Student: The target is the EIIA type-2 domain of the mannitol-specific PTS EIICBA component from Buchnera aphidicola: FQLNEENIILNQYASNKEEAINIVGKHLVKQGYVKFDYIDSMLEREKMASTWLGESIALPHGTIEAKDSVLKTGIIFCQFPKGVRFGEDVDDIAYLVIGIAAKNNEHIMVVSNITNALDKKDTIQRLSHTTSIKEALSLLTME

The starting nanobody is: EVQLVESGGGLVQPGGSLRLSCAASRFTLDDYNNYWVRQAPGKGLEWVSEIEPGSDYTKYPDSVKGRFTISRDNAKNTLYLQMNSLRPEDTAVYYCAALNLGESPRGPGRIKFYRGQGTLVTVSS

Backbone model:
């Protein structure tokens, strides 16, 4: 899959993780990655166990049972500059909420690419505060 | 704190074989989907094998099917990649990885992703 400016949504606000998941899920639908019912499966999945990855990142995605609602593999990268609590601890605050749709066990490639892009020095901090979609795309696609 | 350590990389001639090892510590490999992924010079990551938790079900892309074999020794908590009939295009840094998206057959849990630092395989005359 390729990452374009259409996959990057900056300056979003949510009062809780369910609201953030709805925002990200609606963009996954809008861009044709998933059917509308995938959003409810993302909410159901989050209830089972948090999709908090650590280091300011959450990776909401749907349940295994919703695999037929995934139309193509892709992500929506969504920035919440004021943060959204995703994890069990009060400090488990996601500034980067990345919605995942993946076909045919492609989750490993998606997660590997995300973590590779975010392992660079200061990249998470810059992505959390940038107001430039072009800067965000450069940071996420820079080798 | 490194939790996956690859070894066994090196220089090998075309047509040769090599076995990579990946030792896991502080978590159990069999609780996760385990993978080998590789990155050739100047290219993106490529998935080259997968083994499911709690089973011997394996998957391979067409580019390596029939030449590569993933296996796991649960007693040693170690993942292996047997690579046969190596070609110059197999030259890459090889990483082992473990991923749980929280819906594994072993029950719900946190998302966990582990990846090692990689081992270089060079296939060249």

How does it sit?

Tutor: Numbering each chain sequentially, binder Tyr35, Leu45, Trp47, Leu99 and Phe113 cover the target's helix from His107 to Thr115, while CDR3 also reaches target Arg45, Thr51 and His61. All structures and outcomes here are computed, not measured.

Student: What's your call on the binder substitutions L101F+G102P+I111L: keep, cut, or indifferent?

Tutor: Keep; predicted binding improves, making this mutant the incumbent, our best so far. Phe101 adds target Ile100 and Val111, and Pro102 takes over the backbone hydrogen bonds to target Arg45 and His61. Leu111 pairs backbones with target Ser50 and reaches Leu53 and Leu59. No substitution earns individual credit.

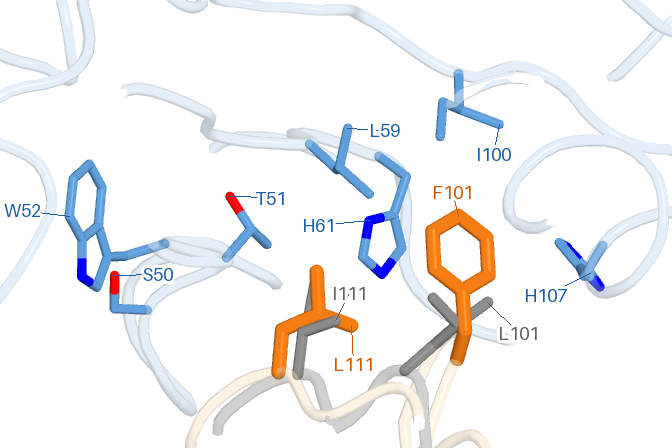
I111L and L101F (old side chains gray, new orange) among target Ser50, Leu59, His61 and Ile100 (blue). Each close-up shows one of several predicted models, with close polar atoms joined by dashes; the text follows the consensus of the predictions, so the two can differ.

Student: Does E103F reduce the modelled affinity?

Tutor: Yes, predicted affinity dips slightly. The ring removes a like charge near target Glu65 and meets Arg45 and Ala49, but leaves Ile64.

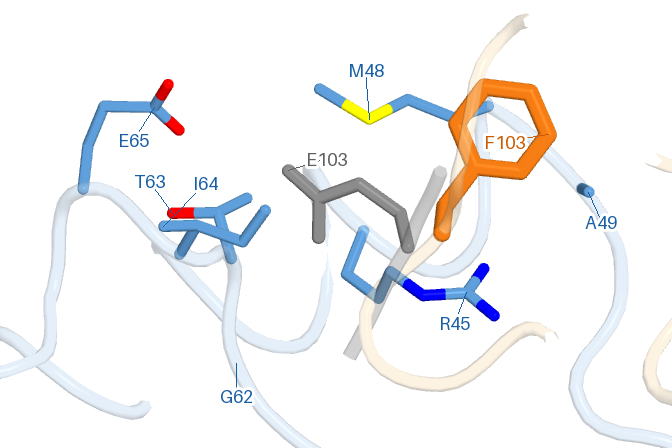
E103F near target Arg45, Met48, Ala49 and Ile64.

Student: Would L111T be expected to raise or lower binding?

Tutor: Lower it sharply, by prediction. Threonine hydrogen-bonds to target Arg45 but abandons Ser50, Thr51, Leu53 and Leu59. It is probably too short and polar for that greasy patch.

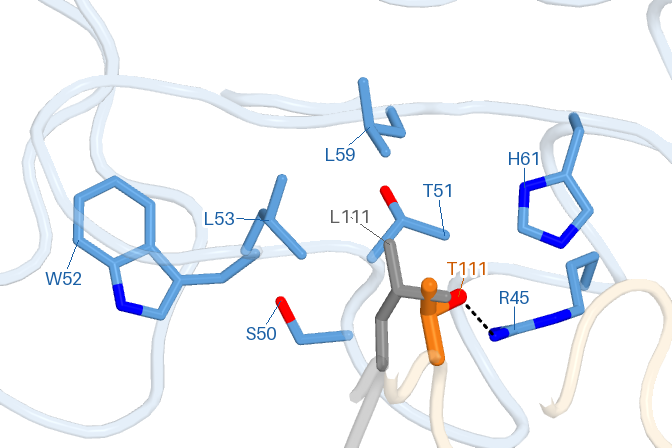
L111T near target Arg45, Thr51, Leu53 and Leu59.

Student: Is the L99S mutant better than the incumbent?

Tutor: No, it's predicted to be poorer. Leucine rests against target Ile108 and Val111, whereas serine only grazes Ile108, presumably leaving hydrophobic surface uncovered.

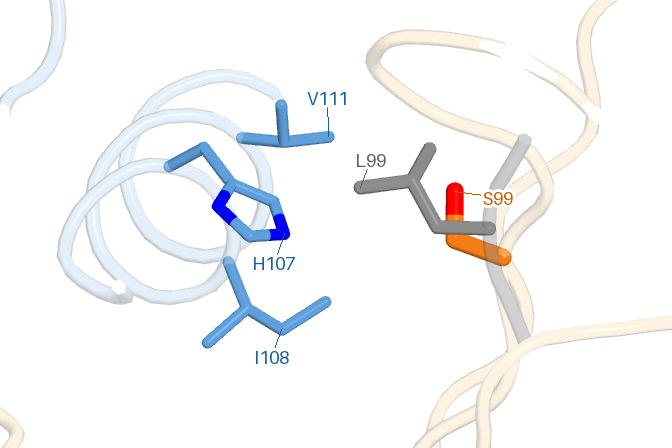
L99S beside target His107, Ile108 and Val111.

Student: Keep or cut Y35F?

Tutor: Keep; modelled binding improves, giving a new incumbent. Without its hydroxyl, this CDR1 ring touches target His107 as well as Ile108. Binder Leu111 also gains a backbone bond to target Trp52.

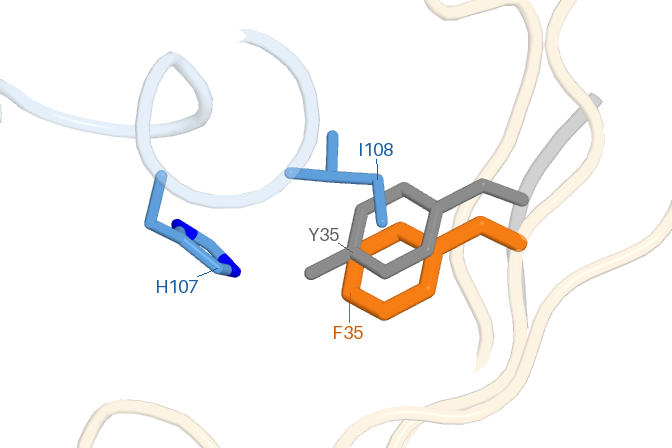
Y35F beside target His107 and Ile108.

Student: Does T58K+P102G+P108H reduce predicted affinity?

Tutor: Yes, computed affinity falls. Gly102 loses proline's contacts with target His61 and Ile64, while binder Lys58 and His108 find no steady partner. Glycine may loosen the loop, but its effect isn't isolated.

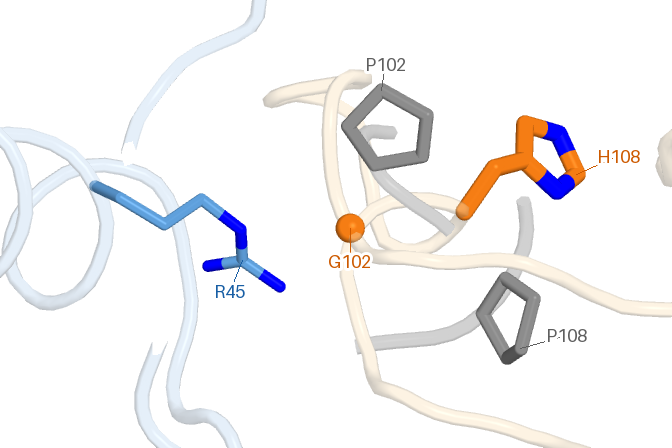
P102G and P108H near target Arg45, with the old binder laid onto the new pose.

Student: Is P102S expected to raise or lower binding?

Tutor: Raise it slightly, by prediction, so it becomes the incumbent. Serine only brushes the target, and the backbone bonds to its Arg45 and His61 pass to binder Phe101. The contacts don't clearly explain the gain.

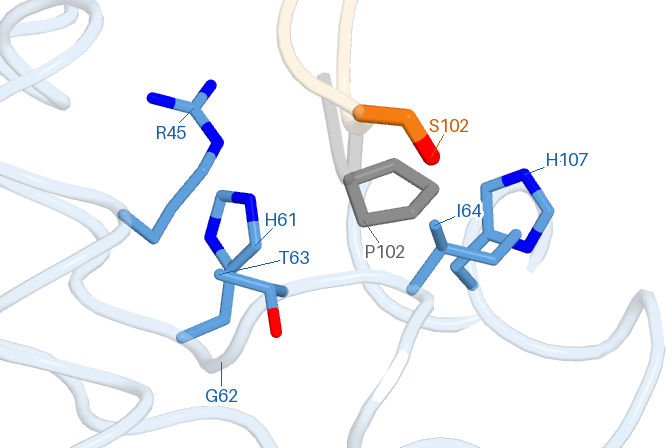
P102S near target Arg45, His61 and Ile64.

Student: Is F101Q+E103G+R110N predicted to be a better binder?

Tutor: No, it's modelled as poorer. Gln101 hydrogen-bonds to target His107 but loses packing against His61, Ile100 and Val111. Gly103 loosens from target Met48, and Asn110 drops a bond to target Leu53. Any of these could matter.

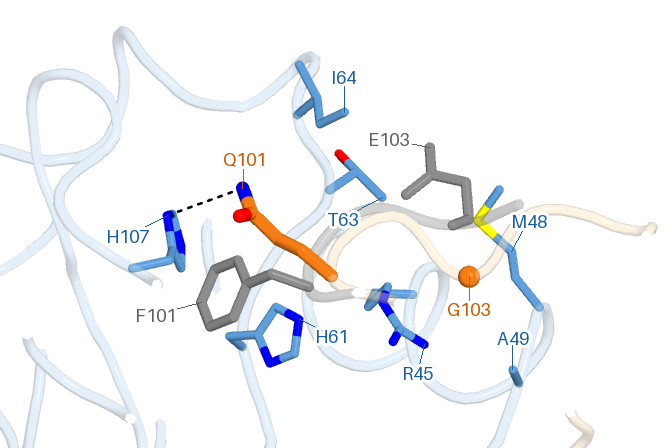
F101Q and E103G near target Met48, His61 and His107.

Student: Your call on F101L+L111I+F113Y?

Tutor: Cut; predicted binding worsens greatly. Leu101 misses target Ile100, and Ile111 loses backbone pairing with target Ser50 and Trp52, although Tyr113 adds a hydrogen bond to target Ser112. Isoleucine's branching next to the backbone may disturb that pairing.

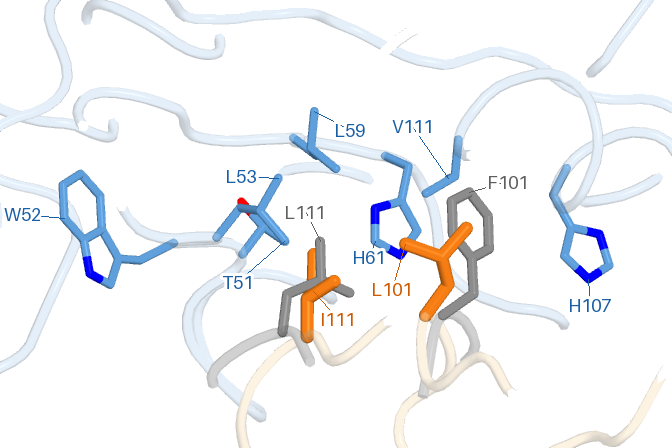
L111I and F101L among target Trp52, Leu59, His61 and Val111.

Student: Does F35W+F101S+E103K reduce the computed affinity?

Tutor: Yes, predicted affinity drops steeply. This mutant can't be placed reliably on the target, so contacts offer no explanation.

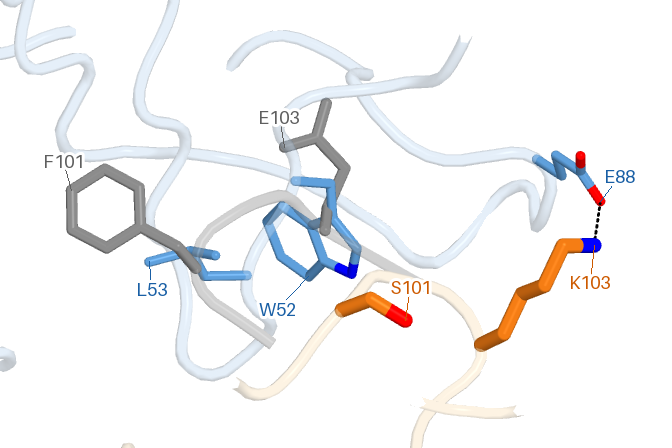
F101S and E103K with target Trp52, Leu53 and Glu88, the old binder laid onto the new pose.

Student: Is F101H predicted to raise or lower binding?

Tutor: Neither; binding is expected to stay about level, and Phe101 stays. Histidine keeps the backbone bonds and hydrogen-bonds to target His107, perhaps offsetting lost packing against His61, Ile100 and Val111.

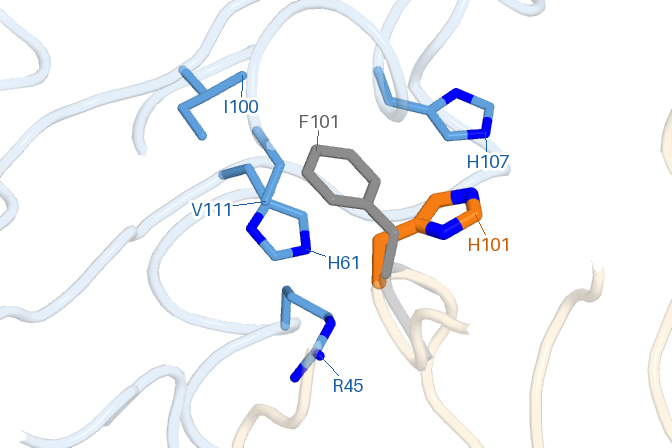
F101H among target His61, Ile100, His107 and Val111.

Student: Does F35Y+S55N+Y57E beat the incumbent?

Tutor: Yes, it's predicted to be the better binder, and it takes over. Tyr35 retains the ring's packing and now hydrogen-bonds to target His107. Binder Asn55 and Glu57, in CDR2, make no lasting contact. Still, removing this hydroxyl helped earlier, so tyrosine can't simply take the credit.

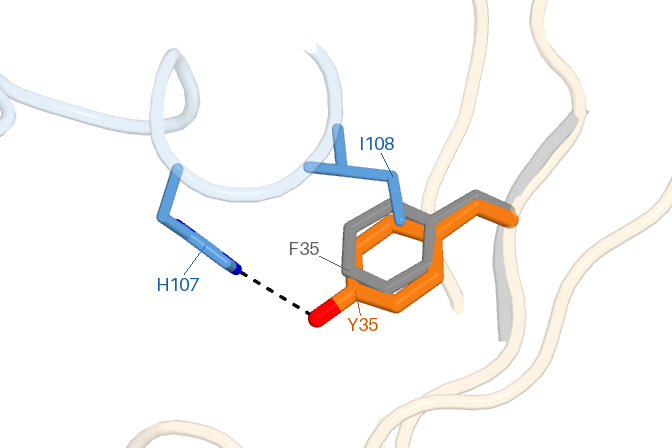
F35Y beside target His107 and Ile108.

Student: Keep or cut Y35L+F101N+S102Y?

Tutor: Cut; computed binding is far worse. The rings that lay against target His107 are gone, but with no trustworthy arrangement of the complex, the cause is uncertain.

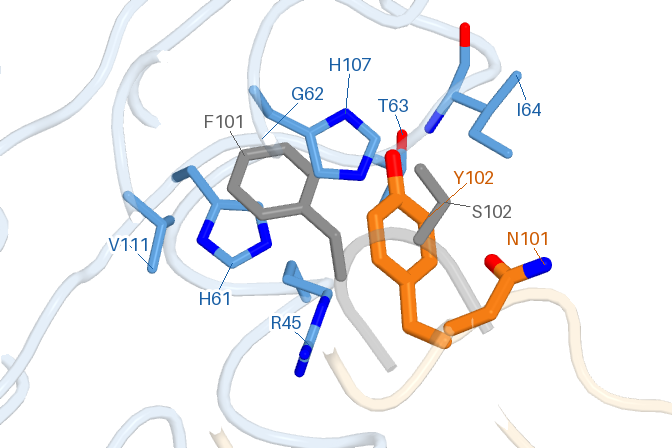
S102Y and F101N near target Arg45, His61 and His107.

Student: Is E52A+N100D+S102G expected to reduce affinity?

Tutor: Yes, modelled affinity decreases. Asp100 loses the backbone bond to target Arg45, despite offering an opposite charge. Binder positions 52 and 102 have little or no contact before or after.

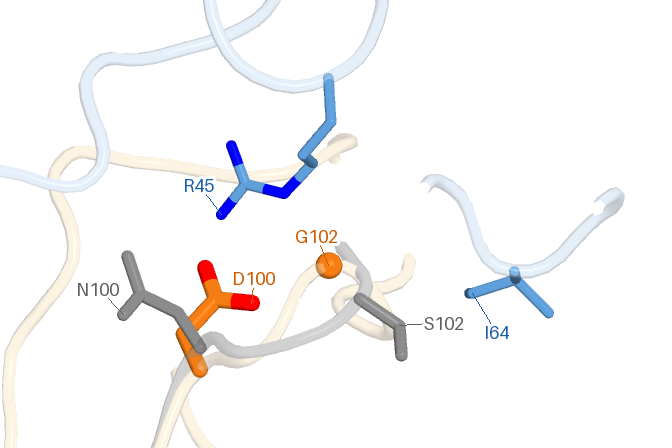
S102G and N100D near target Arg45 and Ile64.

Student: Would S102G alone be expected to raise or lower binding?

Tutor: Lower it greatly, the prediction says. Both residues merely skim the target, yet backbone bonds vanish from binder Asn100 to target Arg45 and from binder Gly109 to target Ser50. Glycine's flexibility plausibly unsettles CDR3.

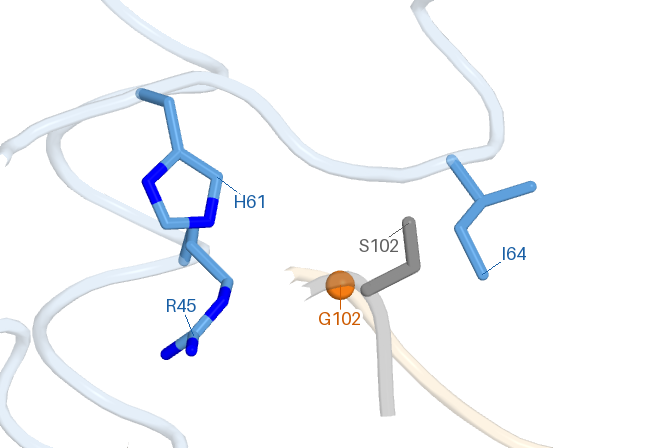
S102G near target Arg45, His61 and Ile64.

Student: Is the L111F mutant modelled as a better binder?

Tutor: No, it's expected to be poorer. Phenylalanine keeps leucine's packing and adds target His61, but loses the backbone bond to Trp52. Binder Gly109 also releases target Ser50, suggesting that the extra bulk displaces the loop.

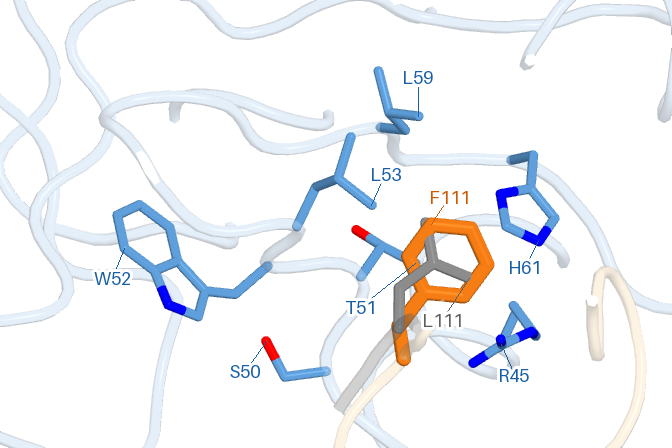
L111F among target Ser50, Trp52, Leu59 and His61.

Student: Your call on E50L?

Tutor: Cut; predicted binding worsens sharply. This CDR2 glutamate hydrogen-bonds to target Asn105, which leucine's side chain cannot do. Binder Tyr35 and Val37 also lose some packing on the target helix.

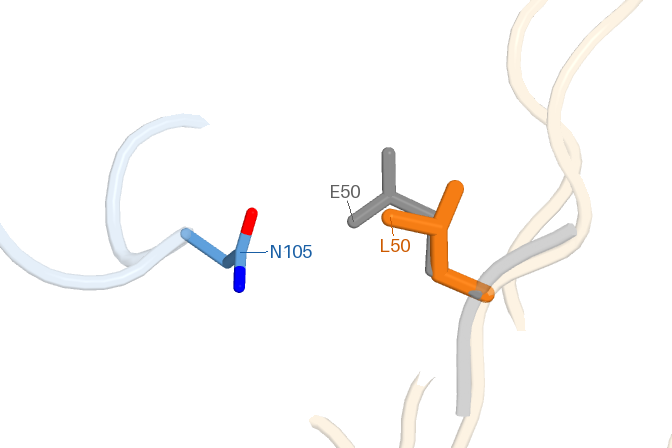
E50L beside target Asn105.

Student: Does F101L reduce predicted affinity?

Tutor: Yes, computed affinity decreases. Leucine preserves the backbone bonds but no longer reaches target Ile100 or Val111, and binder Tyr35 loses target His107. Since histidine is tolerated, a flat ring may suit this site.

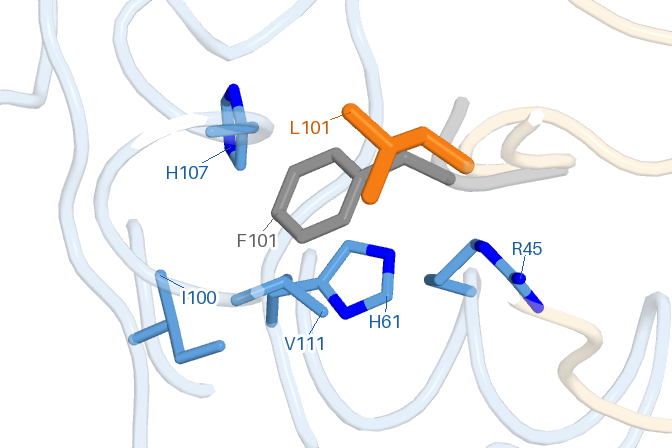
F101L among target His61, Ile100, His107 and Val111.

Student: Would Y35I+K59T+S102W be expected to raise or lower binding?

Tutor: Lower it markedly, by prediction. Trp102 spreads across target Thr63, Ile64, Lys67 and His107, but Ile35 loses target His107 and Thr59 no longer grazes target Asn105. Binder Trp47 also leaves target Asn105 and Ile108. The new contacts apparently don't repay those lost.

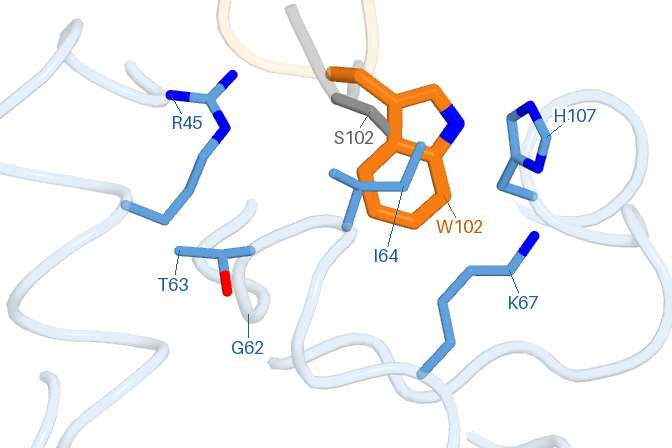
S102W against target Thr63, Ile64, Lys67 and His107.

Student: Which design is best overall?

Tutor: The one carrying S55N+Y57E+L101F+G102S+I111L relative to the start. It is predicted to bind far better, with a confidently modelled interface: EVQLVESGGGLVQPGGSLRLSCAASRFTLDDYNNYWVRQAPGKGLEWVSEIEPGNDETKYPDSVKGRFTISRDNAKNTLYLQMNSLRPEDTAVYYCAALNFSESPRGPGRLKFYRGQGTLVTVSS

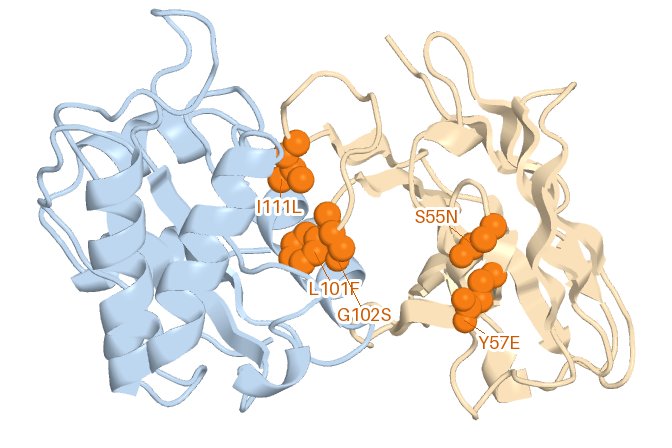
The final complex, target pale blue and binder pale orange, with side chains that differ from the start as orange spheres.

Student: What does this target want from a binder?

Tutor: The predictions favor hydrophobic cover for the target helix around Ile108 and Val111, supplied by binder Leu99, Phe113, Trp47 and a Tyr or Phe at 35. They favor a ring, Phe or His, at binder 101 beside target His107, and leucine at binder 111 against target Leu53 and Leu59. Polar anchors come from binder Glu50 to target Asn105, and from the CDR3 backbone to target Arg45, Ser50, Trp52 and His61.

On the binder, they argue against glycine at 102, serine at 99, leucine at 50 or 101, and either a small polar or a bulky aromatic side chain at 111.